# Binder variants against the head-to-tail stopper

Target, the head-to-tail stopper from Actinomycetes: MIFGDTVTLVRPRVTQDRYGSDVLDYGAGARTVVPGVCVQPRSSTEATTDARDMVTTGWRIYTPAGMDLDVTPTDRIEWAGRTCEVIGEIARWPHPIRPGAVHHCEVDVQKVSG

Starting minibinder: SDKRVEKAIKEVEQENPKLFDRLEKTKSEDELEEIFEEILDKLHPKFKQKNLTNKKSIKGFAEYFRKLLDEWDKRNGKEPISERLNQ

All structures and binding outcomes here are computed predictions, and none comes from an experiment.

## 1. p.Ile58Ser

Q: In the starting binder, the first parent sequence, Ile58 in helix 4 rests against the target's Ala91, Trp93 and Pro94. What does serine do here?

A: The change is predicted to be harmful, and no reliable binding arrangement emerges. Small, polar serine probably cannot cover this hydrophobic stretch of strand.

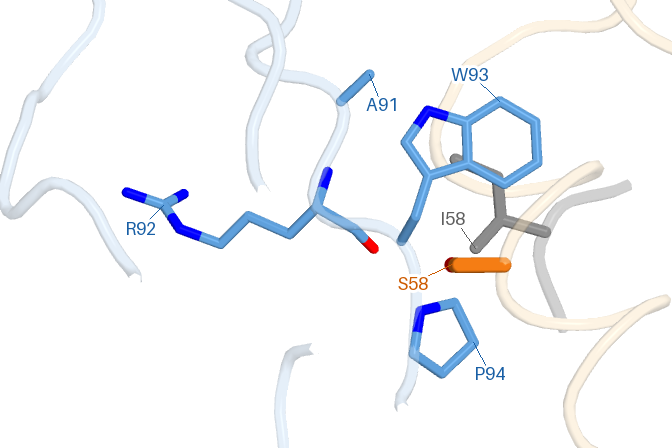
Close-up of p.Ile58Ser laid onto the parent's pose, with the old side chain gray, the new one orange and target Ala91, Arg92, Trp93 and Pro94 blue. The close-ups each come from a single predicted structure, whose polar contacts are dashed; only those that persist from model to model count as bonds in the text.

## 2. p.Ser82Val

Q: Binder Ser82, in helix 5, makes no consistent target contact. How does valine compare?

A: The variant outperforms in silico and becomes the parent sequence. Val82 meets target Pro99, whose nonpolar ring likely suits valine better than a hydroxyl group.

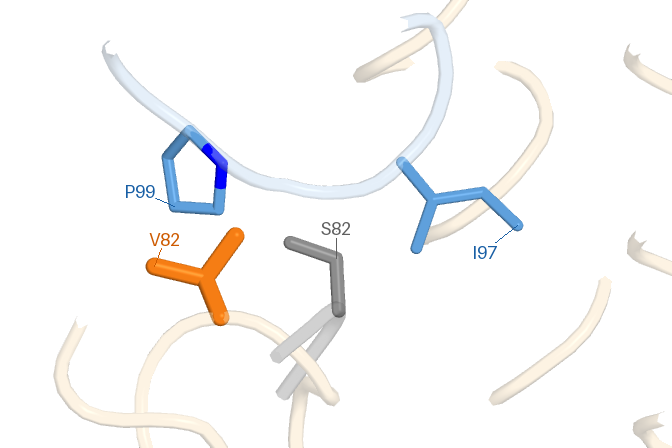
p.Ser82Val with target Ile97 and Pro99.

## 3. p.Leu69Met

Q: Leu69, in the binder's helix 4, grazes target Ile97. What happens with methionine?

A: Predicted binding is much weaker, although Met69 sits more fully against Ile97. The contacts do not explain the loss.

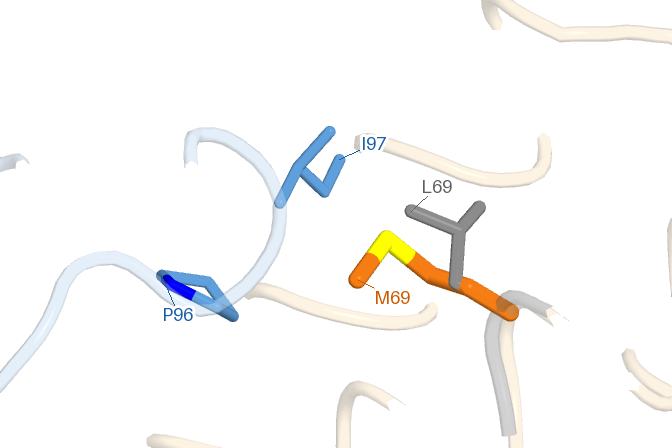
p.Leu69Met with target Pro96 and Ile97.

## 4. p.Leu85Arg

Q: Binder Leu85, in helix 5, brushes target Ile97 and Arg98. How does arginine fare?

A: It underperforms in silico. Arg85 holds no lasting target contact, and its positive charge may be unwelcome near Arg98.

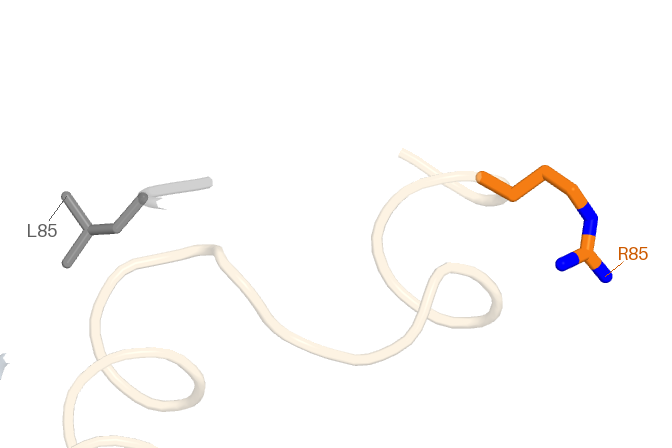
p.Leu85Arg, with the parent laid onto the new pose and no target residue close enough to draw.

## 5. p.Phe65Leu

Q: Binder Phe65, in helix 4, lies against target Pro96. What follows a change to leucine?

A: The change is predicted to be very harmful, leaving the binder's placement uncertain. Leucine is hydrophobic too, but proline may need a flat aromatic face to rest on.

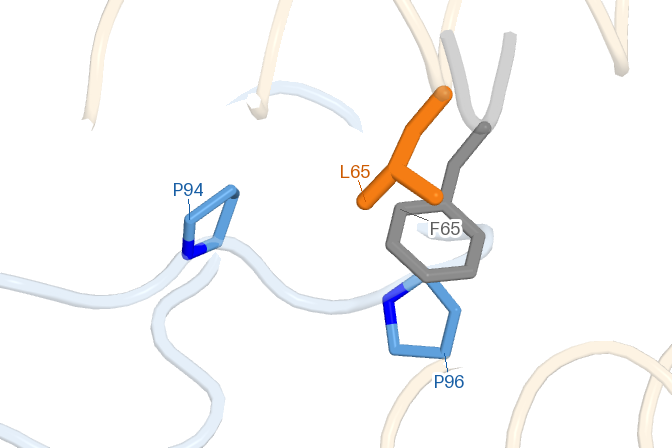
p.Phe65Leu with target Pro94 and Pro96.

## 6. p.Gln87Trp

Q: Gln87, in the binder's terminal loop, has no regular target partner. What does tryptophan do?

A: It is predicted to be harmless but no help, so the parent sequence stays. Trp87 finds no steady partner either, which probably explains the tie.

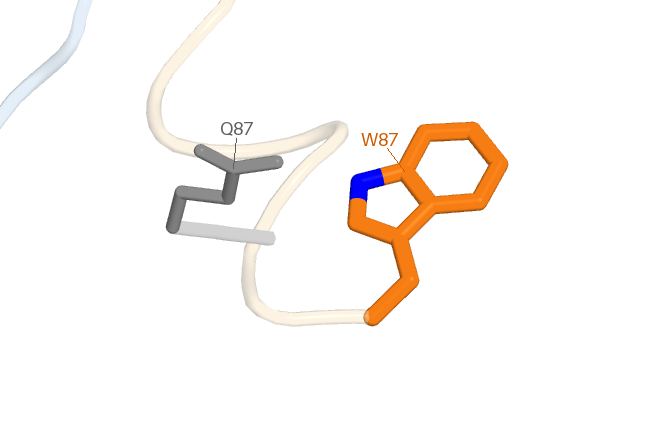
p.Gln87Trp, with the parent laid onto the new pose and no target residue within drawing range.

## 7. p.Ile58Met

Q: Binder Ile58 covers target Ala91, Trp93 and Pro94. How does methionine compare?

A: Predicted binding is about the same, and isoleucine stays. Met58 keeps Trp93 and Pro94 but loses Ala91. Binder Lys48 trades packing against target Glu106 for Trp93, and binder His44 stops packing against target His104. Given the serine result, hydrophobic bulk seems to matter more than exact shape.

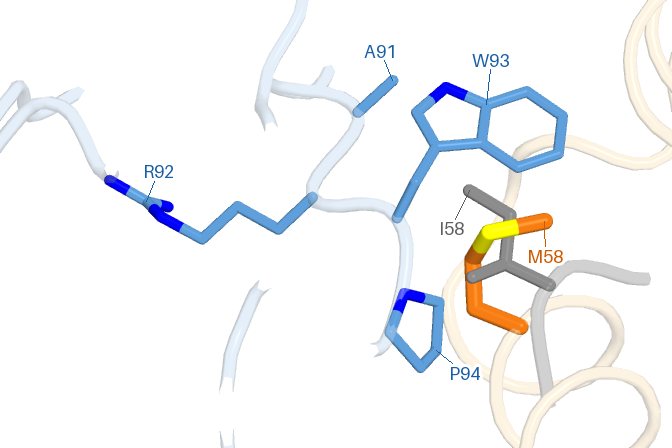
p.Ile58Met with target Ala91, Arg92, Trp93 and Pro94.

## 8. p.Phe65Met

Q: What happens when binder Phe65, which contacts target Pro96, becomes methionine?

A: The variant underperforms badly in silico and has no dependable docking position. As with leucine, a nonpolar chain apparently cannot replace the aromatic ring.

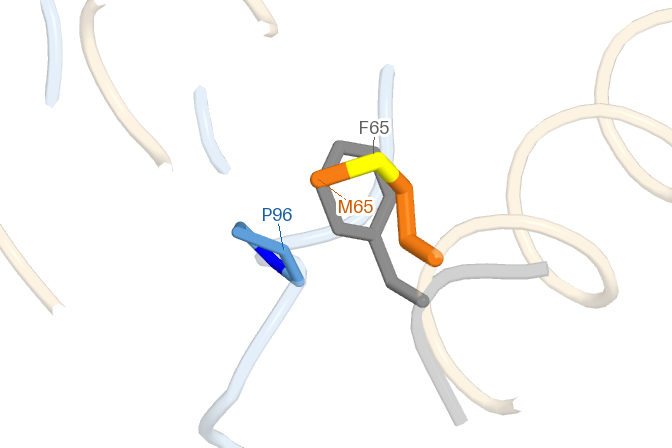
p.Phe65Met with target Pro96.

## 9. p.Phe61Thr

Q: Binder Phe61, in helix 4, leans on target Trp93 and Pro94. What is the effect of threonine?

A: The variant is predicted to bind more weakly. Thr61 retains only Trp93, and the binder shifts. Its Leu40 moves from target Pro96 to Trp93, while its Glu33 gains a hydrogen bond to target His95 and a salt bridge with target Arg98. Binder His44 loses its hydrogen bond to target Glu106, and binder Lys48 leaves the like-charged target Arg60. The large ring probably helps seat the binder.

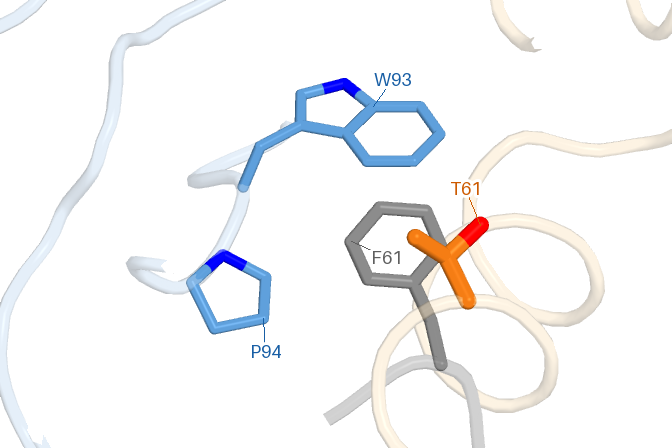
p.Phe61Thr with target Trp93 and Pro94.

## 10. p.Leu69Arg

Q: Binder Leu69 only skims target Ile97. How does arginine perform there?

A: The change is predicted to be harmful, though Arg69 keeps the same faint contact. Since methionine also loses, leucine may support the binder's own fold, but the contacts leave the cause open.

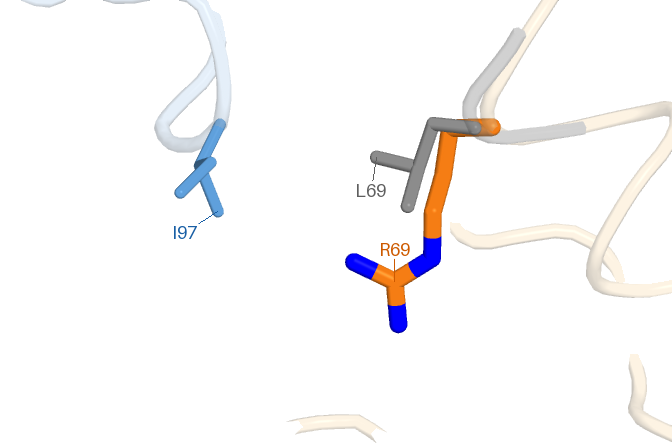
p.Leu69Arg with target Ile97.

## 11. p.Glu37Asn

Q: Binder Glu37, in helix 3, hydrogen-bonds to target His103. What does asparagine do?

A: Predicted binding weakens sharply, and no trustworthy complex emerges. Shorter and uncharged, asparagine may be unable to reach or hold the histidine.

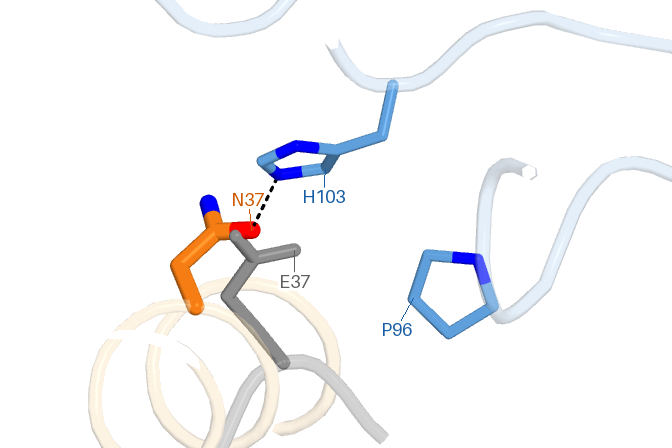
p.Glu37Asn with target Pro96 and His103.

## 12. p.Phe47Gln

Q: Binder Phe47, in helix 3, presses against target Trp93. How does glutamine fare?

A: It underperforms by a wide margin in silico, with the binder's position unresolved. A polar amide is probably a poor substitute for ring-to-ring packing.

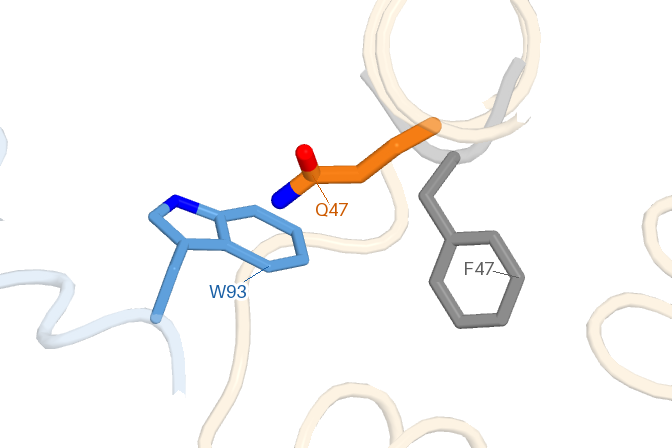
p.Phe47Gln laid onto the parent's pose, with target Trp93.

## 13. p.Phe36Met

Q: Binder Phe36, in helix 3, contacts target Pro96 and Ile97. What happens with methionine?

A: The change is predicted to be helpful and joins Val82 in the parent sequence. Met36 has the same partners, so the contacts alone do not explain the gain. Its flexible chain may fit this loop more comfortably.

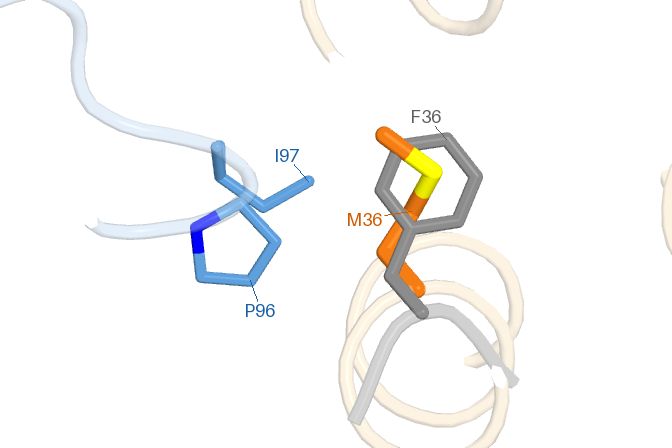
p.Phe36Met with target Pro96 and Ile97.

## 14. p.Ala62Gly

Q: Binder Ala62, in helix 4, sits against target Pro94. What is the effect of glycine?

A: This variant is predicted to bind more tightly and becomes the parent sequence. Gly62 only just reaches Pro94. Glycine usually destabilizes helices, but removing the methyl group may relieve crowding here.

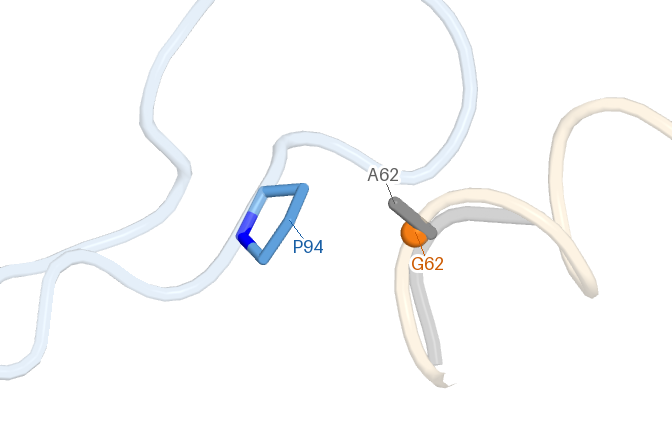
p.Ala62Gly with target Pro94.

## 15. p.Arg66Val

Q: In the parent sequence, Arg66 of helix 4 lightly contacts target Ile97 and Pro99. How does valine compare?

A: The two are about level in silico, so arginine stays. Val66 settles against Pro99, but the hydrogen bonds from binder Glu37 to target His103 and binder His44 to target His104 disappear. Gain and loss may cancel.

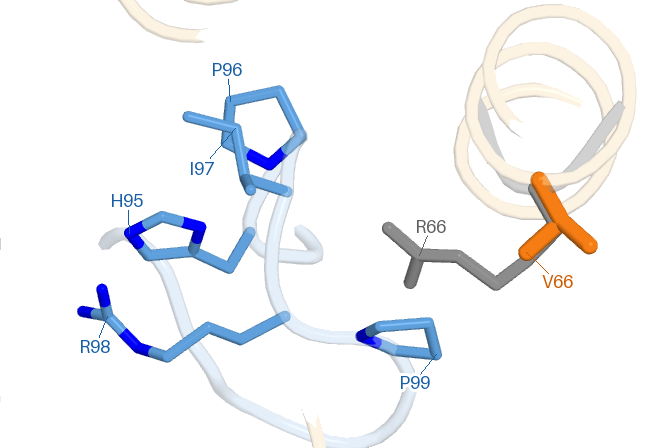
p.Arg66Val with the target loop from His95 to Pro99.

## 16. p.Arg66Ile

Q: What if binder Arg66, at the edge of target Ile97 and Pro99, becomes isoleucine?

A: The change is predicted to be neutral and is not kept. Ile66 and binder Leu85 both engage Pro99, perhaps offset by binder Glu37 losing its hydrogen bond to target His103.

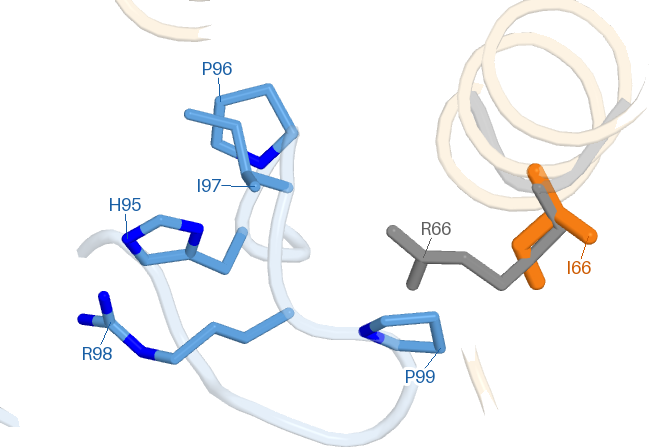
p.Arg66Ile with the target loop from His95 to Pro99.

## 17. p.His44Met

Q: Binder His44, in helix 3, nestles against target Trp93 and His104 and hydrogen-bonds to target His104 and Glu106. What does methionine do?

A: The variant is predicted to bind more weakly. Met44 preserves the packing but not the hydrogen bonds, which likely accounts for the decline. Binder Lys48 also gains contact with target Trp93 and is no longer near target Arg60.

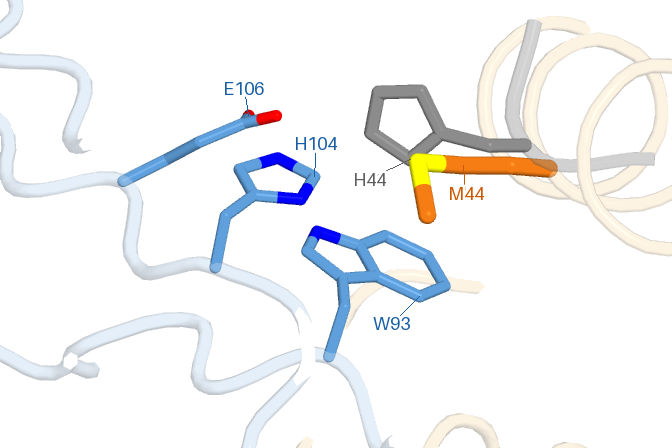
p.His44Met with target Trp93, His104 and Glu106.

## What the predictions favor

The best design, variant 14, carries p.Phe36Met, p.Ala62Gly and p.Ser82Val. It far outperforms the start in silico, and its interface is confidently predicted.

Final sequence: SDKRVEKAIKEVEQENPKLFDRLEKTKSEDELEEIMEEILDKLHPKFKQKNLTNKKSIKGFGEYFRKLLDEWDKRNGKEPIVERLNQ

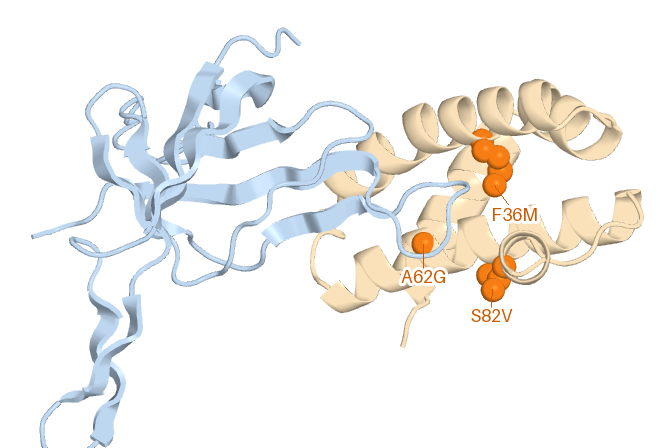
The whole final complex, with the target pale blue, the binder pale orange and side chains that differ from the start as orange spheres.

The predictions favor hydrophobic cover over the target's Trp93, Pro94, Pro96, Ile97 and Pro99. On the binder, that means aromatic rings at 47, 61 and 65, isoleucine or methionine at 58, flexible methionine at 36, tiny glycine at 62 and valine at 82. Beside this patch, they favor hydrogen-bonding partners: binder Glu37 for target His103, and binder His44 for target His104 and Glu106.

Binder positions 66 and 87 tolerate the changes tried, whereas leucine is preferred at 69 and 85 despite little target contact. The predictions argue against polar replacements at 47, 58 and 61, losing the ring at 65, and replacing the hydrogen-bonding side chains at 37 and 44.